# Nanobody substitutions against AF_0307

This site on AF_0307, an uncharacterized protein from Archaeoglobus fulgidus, mixes nonpolar side chains with glutamates and lysines on a largely helical surface. A binder has to cover greasy patches without burying charges that then lack both water and a partner.

Target sequence: GSAVDYILEKNFGDRFVKKEFKLWPYYENIKEVIKWIENESDAVAFSSHTARLFDSTLLERRGIKIIPIIFVRHPIIRIHSAYHYERKQVDIFRPGPVIARNTDFKGYVEIRLAIPRQEFNVSNFHVFRLADMLHGEKNMKPLEKALIALKRLPFIGLVEEFEKSMTKLEETVREYFPEFKASVIRTNVQFSPDMPLEERLKIIKNEVGKDFYKKLMEINEEDMVLWEKVVDMYKEGF

Starting nanobody (VHH) sequence: QWQLVESGGGLVQAGGSLRLSCTASGFTFSDVVMGWYRQTAGNEREWVAVINSGGSTEYADSVKGRFTISRDNAKNTVYLQMNSLKPEDTAVYYCAKASVTRGSKYWYDYWGQGTPVTVSS

In silico complex, binder last:
């Protein structure tokens, strides 16, 4: 997210680069992402909303170590926050902002589910992204792929435990960049108090109604499993 | 038990117009998301337009400004008004019910038989 981009920019300056890619098809996406990383020979930090995850050995064979910085968040909160963020965008070309400005939250979910290749934005988003690490494993279900990816990642952040996540990010990155500081975010960004998670979920449930909220949970049940796993990791001595 | 019946297809010259209709039976129409899709020989089925229960719409880039989706809940019917037709709009057009369901890409729970549209040069 933008907080992580801010941290990377403050630490790496001109050695931090951003780029977006066509999401489909998978193999063309990762080909372009790998090309980007190799061609930006002066850069050490890379940010993209549309770069898909791949097996890090593809770059390690070429002498490049990759530390993916990935956060998970309660899936209902993530979708609701994405809706409100997108509806504030003035973009008239990308489907997310256009849909968000012309619908309420329920309508946003309904329309995105109905458009091919957009359903992942509102259904099992984190599982979709993490499963890409094992994209070639055709006999494995997406949640299984995501859980294996979770075990292989050198870092996973939890938005609900942002400060602990920043401490862990510092520990992970300092192995390679000893002066890396994630504490910059805590001194330079005002962190607004958020209401408790349960209260936020109750508000969303009231907004969309009980029946739709149940369906929203059902289409995100794999993301709930993944999220609860990460929550447990952060509680139990992660 | 659930049925979708498309009508209104045919042969039309480029620049012309057609209005497709899709009549639904066997379910409560007013609460569902409806869509139009099309398929050309040798290609995957392509979405064209969608309308949700509240009347909000979205269109594929290839048809924006030329096609309009609408619904009449009293008649259990969804329409696709197709204007400024091009030869590349030639396809079999399908009406589909899209709904929120578990764990898959099923914005197309139910499909009609399709209605062919041919746009000649």
């Amino acid at each position: 997210g933008s907080a992580v981009d801010y941290i990377l920019e403050k630490n790496f300056g001109d050695r931090f680069v951003k780029k977006e890619f066509k999401l489909w098809p998978y193999y063309e996406n990762i080909k372009e992402v790998i090309k980007w990383i190799e061609n930006e020979s002066d850069a050490v930090a890379f940010s993209s909303h549309t770069a898909r995850l791949f097996d890090s050995t593809l770059l390690e064979r070429r002498g490049i170590k990759i530390i993916p910085i990935i956060f998970v968040r309660h899936p209902i909160i993530r979708i609701h926050s994405a809706y409100h963020y997108e509806r504030k965008q003035v973009d008239i070309f990308r489907p997310g902002p256009v849909i968000a400005r012309n619908t309420d939250f329920k309508g946003y979910v309904e329309i995105r589910l109905a458009i091919p290749r957009q359903e992942f934005n509102v259904s099992n988003f984190h599982v979709f992204r993490l499963a890409d690490m094992l994209h070639g494993e055709k006999n494995m279900k997406p949640l299984e792929k995501a859980l294996i990816a979770l075990k292989r990642l050198p870092f996973i952040g939890l938005v609900e435990e942002f400060e602990k996540s920043m401490t862990k990010l510092e520990e992970t990155v300092r192995e390679y960049f000893p002066e890396f500081k994630a504490s910059v975010i805590r001194t330079n960004v005002q962190f607004s108090p958020d209401m408790p998670l349960e209260e936020r979920l109750k508000i969303i449930k009231n907004e969309v109604g009980k029946d739709f909220y149940k369906k929203l949970m059902e289409i995100n049940e794999e993301d709930m499993v993944l999220w609860e796993k990460v929550v447990d990791m952060y509680k139990e001595g992660f | 038990q659930w049925q979708l019946v498309e009508s209104g297809g045919g042969l039309v010259q480029a620049g012309g117009s057609l209005r497709l209709s899709c009549t639904a039976s066997g379910f409560t129409f007013s609460d569902v998301v409806m869509g139009w899709y099309r398929q050309t020989a040798g290609n995957e089925r392509e979405w064209v337009a969608v309308i949700n229960s509240g009347g909000s719409t979205e269109y594929a880039d290839s048809v924006k400004g030329r096609f309009t989706i609408s619904r009449d809940n009293a008649k259990n019917t969804v329409y696709l008004q197709m204007n400024s037709l091009k030869p590349e709009d030639t396809a079999v057009y399908y009406c589909a019910k899209a709904s929120v369901t578990r764990g898959s890409k099923y914005w197309y729970d139910y499909w009609g038989q399709g209605t062919p549209v041919t746009v000649s040069s």

All interfaces here are computer-generated models, and the binding effects are predicted from them rather than measured. Each design is compared with the template, the best design up to that point. Numbering runs sequentially along each chain and follows no antibody scheme.

## 1. R to W at position 102

This CDR3 substitution exchanges a positive charge for a large aromatic ring. The starting nanobody has no reliable placement on the target, so R102 has no assignable contacts. Predicted binding is about the same, and the template stays. The placement remains uncertain with W102, leaving no contacts to interpret.

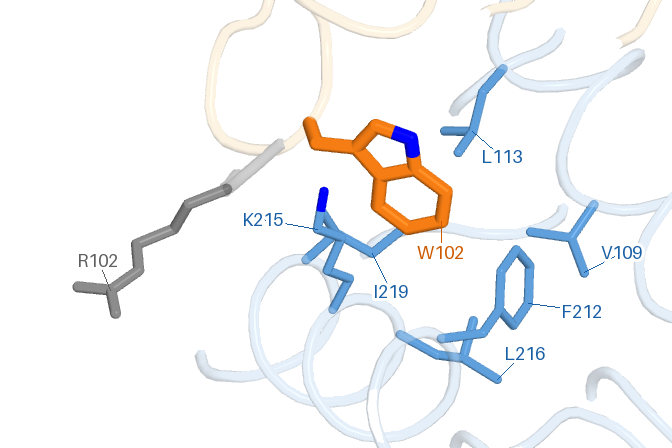
R to W at position 102, with the old binder overlaid on the new pose, the old side chain gray, the new one orange, and target residues including L113, F212 and I219 blue. Throughout, dashed lines are the polar contacts of just the one model drawn; the text follows the consensus of the predictions, so the two can differ.

## 2. N to R at position 52

N52 in CDR2, also without defined partners, becomes long and cationic. The design comes out behind in the prediction and is set aside. It still lacks a dependable pose, so contacts cannot explain the decline.

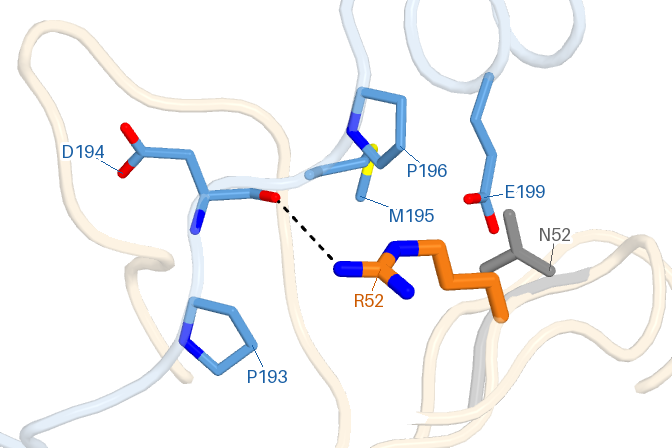
N to R at position 52, overlaid on the new pose, with target D194, M195 and E199.

## 3. N to S at position 52

The same asparagine shortens to serine. Computed binding goes up sharply, and this design becomes the template. The nanobody now takes a defined position, with S52 against target I111. A small side chain probably lets CDR2 approach the helix more closely than asparagine or arginine allows.

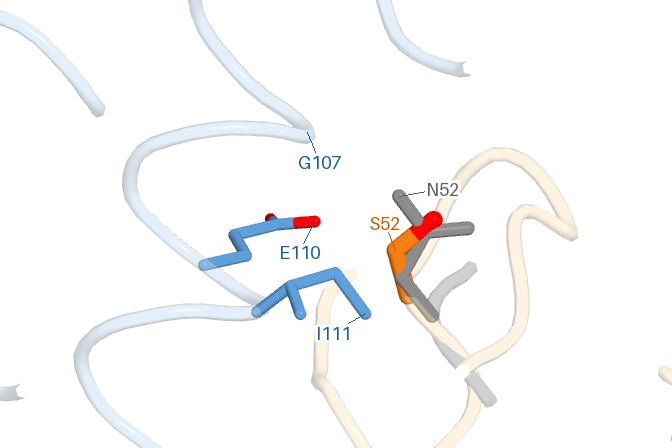
N to S at position 52, with target G107, E110 and I111.

## 4. V to Y at position 33, W to D at position 107

In the template, V33 of CDR1 touches target E110 and A114, while W107 of CDR3 rests against target P116 and E119. The pair is expected to hurt badly and is not kept. The model no longer settles on a pose. Tyrosine may crowd the helix, and aspartate may be repelled by target E119, but the effects cannot be separated.

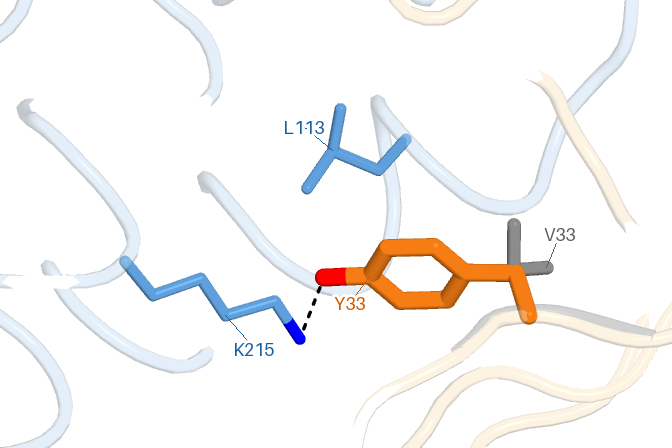
V to Y at position 33, overlaid on the new pose, with target L113 and K215.

## 5. S to G at position 53

S53 in CDR2 hydrogen-bonds to target E110 through both its backbone and its side chain. Glycine is predicted to destabilize the complex greatly, so serine stays. No reliable pose remains. Removing the hydroxyl likely costs the carboxylate a partner, and added flexibility may loosen the backbone bond too.

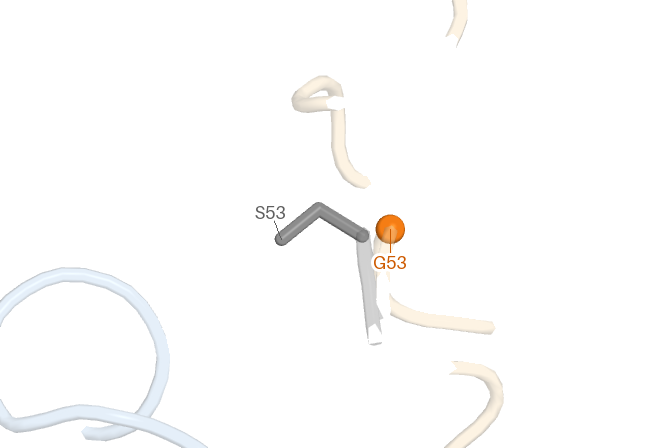
S to G at position 53, overlaid on the new pose, with no target residue near enough to draw.

## 6. V to H at position 33, S to Y at position 56

V33 lies against target E110 and A114, and S56 in CDR2 only grazes target N102, T103 and I111. This design is predicted to bind far worse, leaving the template unchanged. Its placement is uncertain. Either new ring could be too bulky for a closely fitting part of the interface.

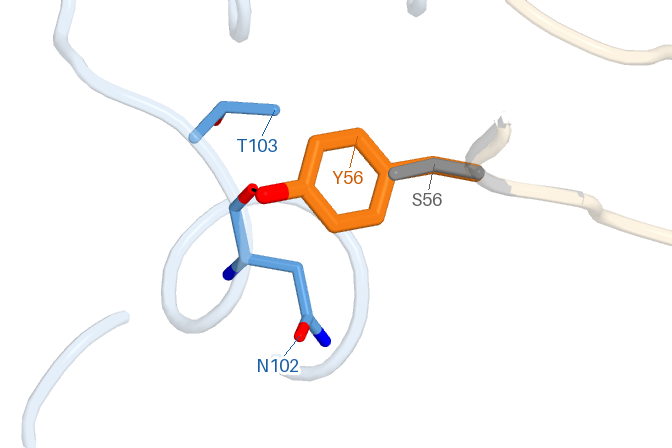
S to Y at position 56, overlaid on the new pose, with target N102 and T103.

## 7. V to Y at position 32, V to A at position 33

Of these CDR1 neighbors, V32 has no consistent partner, while V33 meets target E110 and A114. The design comes out far ahead in the prediction, and both substitutions enter the template.

Y32 makes no lasting contact either, and A33 keeps only target E110. Elsewhere, binder E58 reaches target I111, and binder Y108 touches target L113 and hydrogen-bonds to the E110 backbone. Binder V50 and A98 lose target I115 and A114, respectively. Alanine may let the surrounding loops seat better, although a contribution from Y32 cannot be excluded.

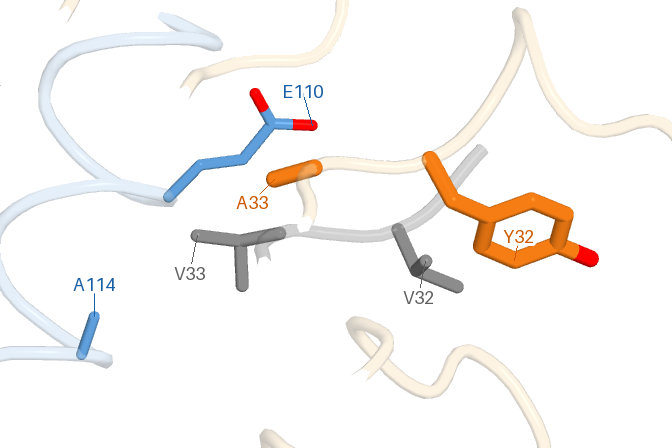
V to Y at position 32 and V to A at position 33, with target E110 and A114.

## 8. V to Q at position 100

V100 in CDR3 leans on target K215. With glutamine, computed binding goes down, and the template keeps valine.

Q100 still touches K215. Binder R102 gains contact with target F120 and a hydrogen bond to the S123 backbone. Binder W107 gains a hydrogen bond to target E119 but leaves L113 and I219, and binder E58 leaves target I99. The new polar interactions apparently do not repay the lost nonpolar packing.

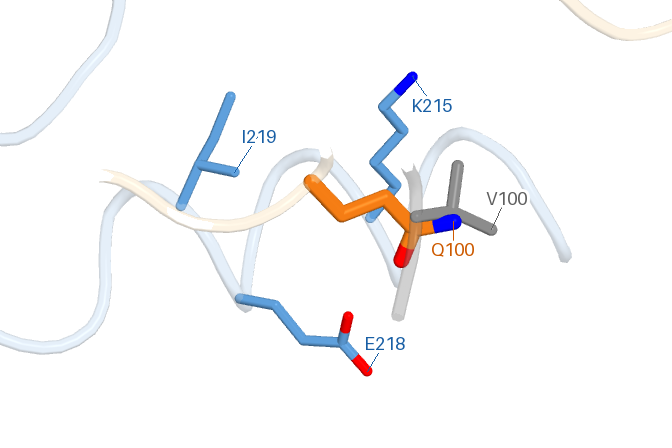
V to Q at position 100, overlaid on the new pose, with target K215, E218 and I219.

## 9. Y to V at position 32, A to E at position 33

Y32 has no regular target partner, and A33 sits against target E110. These substitutions are predicted to destabilize the complex severely and are dropped. The nanobody loses its defined placement. Design 3 holds a pose and differs only in having valine at position 33, which implicates the glutamate, probably through its length and repulsion from target E110.

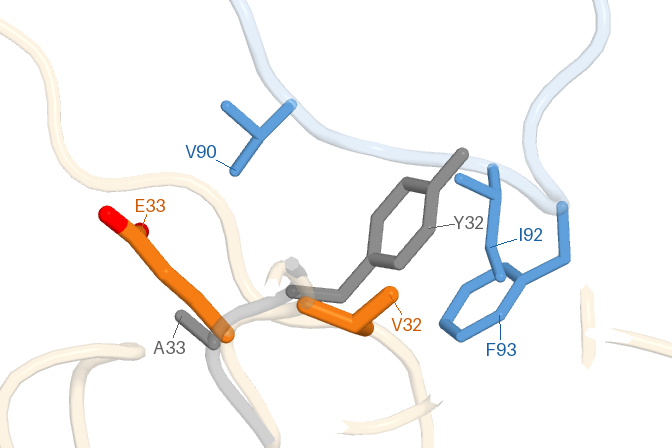
Y to V at position 32 and A to E at position 33, overlaid on the new pose, with target V90, I92 and F93.

## 10. V to Y at position 50, V to E at position 100

V50 in CDR2 covers target I111 and A114, and V100 contacts target K215. The prediction puts this design far behind, so the template stands. No trustworthy pose emerges. Tyrosine may overfill the space at position 50, or glutamate may suit position 100 poorly despite the nearby lysine.

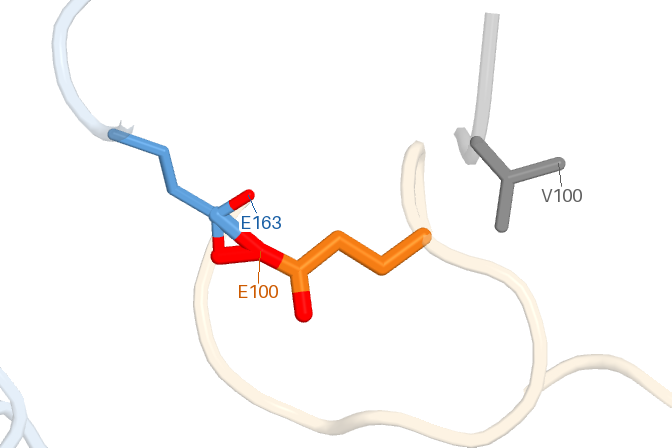
V to E at position 100, overlaid on the new pose, with target E163.

## 11. E to Y at position 58, V to Y at position 100

E58 in CDR2 lies on target I99 and I111, and V100 on target K215. The design is predicted to bind better and becomes the template.

Y58 spreads across target P95, V98, I99, I111 and I115. Y100 reaches target L113, F212, K215 and I219, and binder R102 gains contact with target E221. Both rings plausibly help by covering more nonpolar surface, though neither is tested alone.

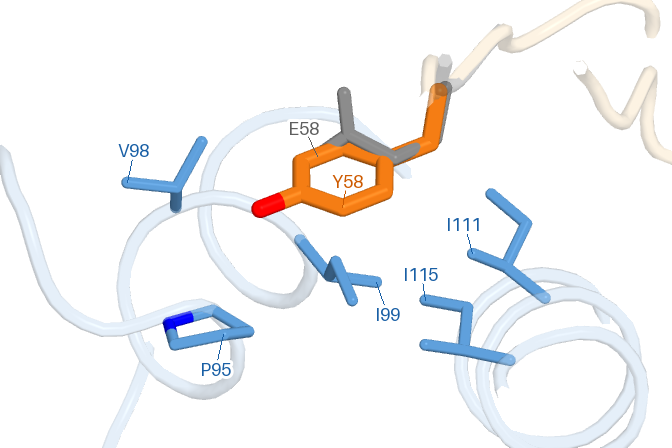
E to Y at position 58, with target P95, V98, I99, I111 and I115.

## 12. V to M at position 50, Y to V at position 100

V50 touches target I111 and A114, while Y100 spans target L113, F212, K215 and I219. Computed binding goes down steeply, and neither substitution is retained. The pose becomes uncertain. Valine gives up the ring at position 100 but supports a pose in earlier templates, so suspicion falls on crowding by the longer methionine.

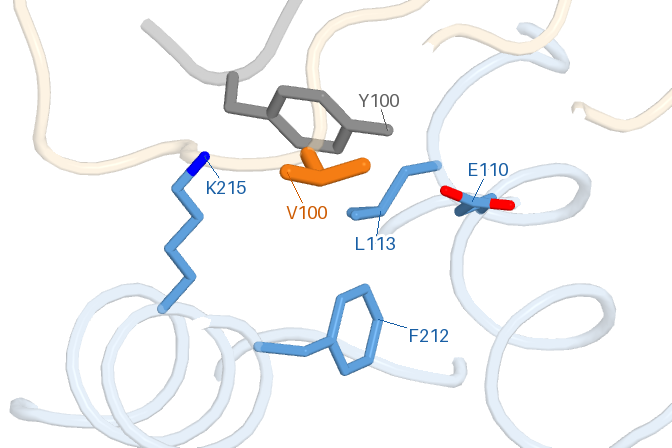
Y to V at position 100, overlaid on the new pose, with target E110, L113, F212 and K215.

## 13. Y to E at position 100, Y to I at position 108

Y100 covers the patch around target F212. Y108, also in CDR3, contacts target L113 and A114 and hydrogen-bonds to the E110 backbone. Replacing both is expected to hurt greatly, and the template keeps its tyrosines.

The pose shifts, and neither new residue holds a steady contact. Binder A98 meets target A114, while binder S99 and the G103 backbone hydrogen-bond to target K215 and S123, respectively. Binder S56 leaves target T103, and binder R102 loses its packing and salt bridge with target E221. The added contacts seem a poor exchange for the aromatic packing and ion pair.

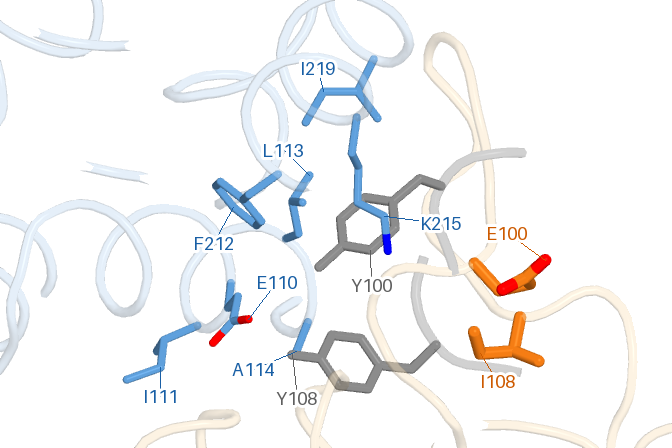
Y to E at position 100 and Y to I at position 108, with target E110, L113, A114, F212, K215 and I219.

## 14. S to I at position 52, W to Y at position 107

S52 adjoins target I111, and W107 lies across target L113, E119 and I219. The design is predicted to bind much worse and is not carried forward. It cannot be placed reliably. Branched isoleucine may obstruct CDR2, consistent with the larger residues tried there, while tyrosine may cover less surface than tryptophan. Their separate effects are unknown.

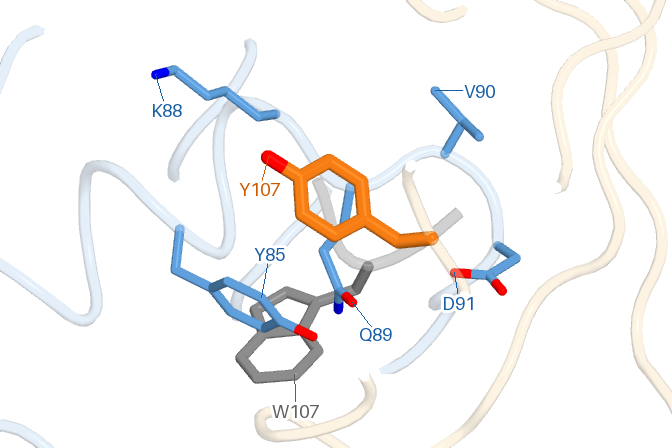
W to Y at position 107, overlaid on the new pose, with target Y85, K88, Q89, V90 and D91.

## What the predictions favor

Design 11 ranks highest and is predicted to bind far better than the start, from which it differs by Y32, A33, S52, Y58 and Y100.

Final sequence: QWQLVESGGGLVQAGGSLRLSCTASGFTFSDYAMGWYRQTAGNEREWVAVISSGGSTYYADSVKGRFTISRDNAKNTVYLQMNSLKPEDTAVYYCAKASYTRGSKYWYDYWGQGTPVTVSS

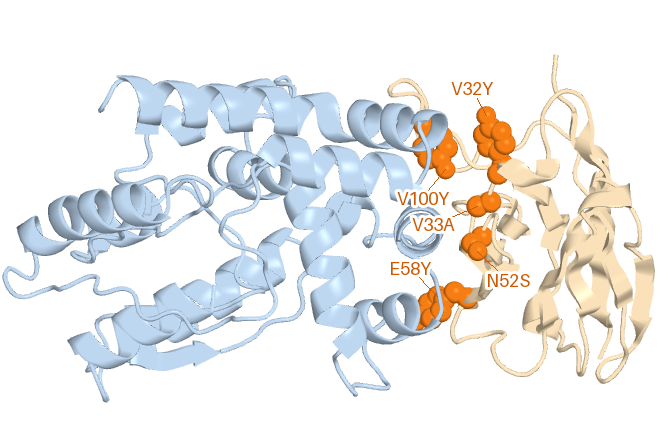
The whole final complex, with the target pale blue, the binder pale orange, and side chains that differ from the start as orange spheres.

Against the target helix bearing E110, I111 and A114, the predictions favor compact binder residues: A33, V50, S52 and S53, whose hydroxyl and backbone both engage E110. The two serines have the most direct support, from single substitutions.

Around this center, the favored design uses aromatic rings. Binder Y58 covers the patch around target I99, Y100 and W107 share target L113 and I219, and Y108 bonds to the target E110 backbone. Binder R102 adds a salt bridge to target E221, and S56 a hydrogen bond to the target N102 backbone. Framework Y37 and W47 meet the target around A114 but are never varied.

The predictions argue against larger residues at position 52, glycine at 53, glutamate at 33 and glutamine at 100. Paired substitutions also suggest, less firmly, avoiding bulk at 33 and 50, an acid at 100, and replacement of W107 or Y108.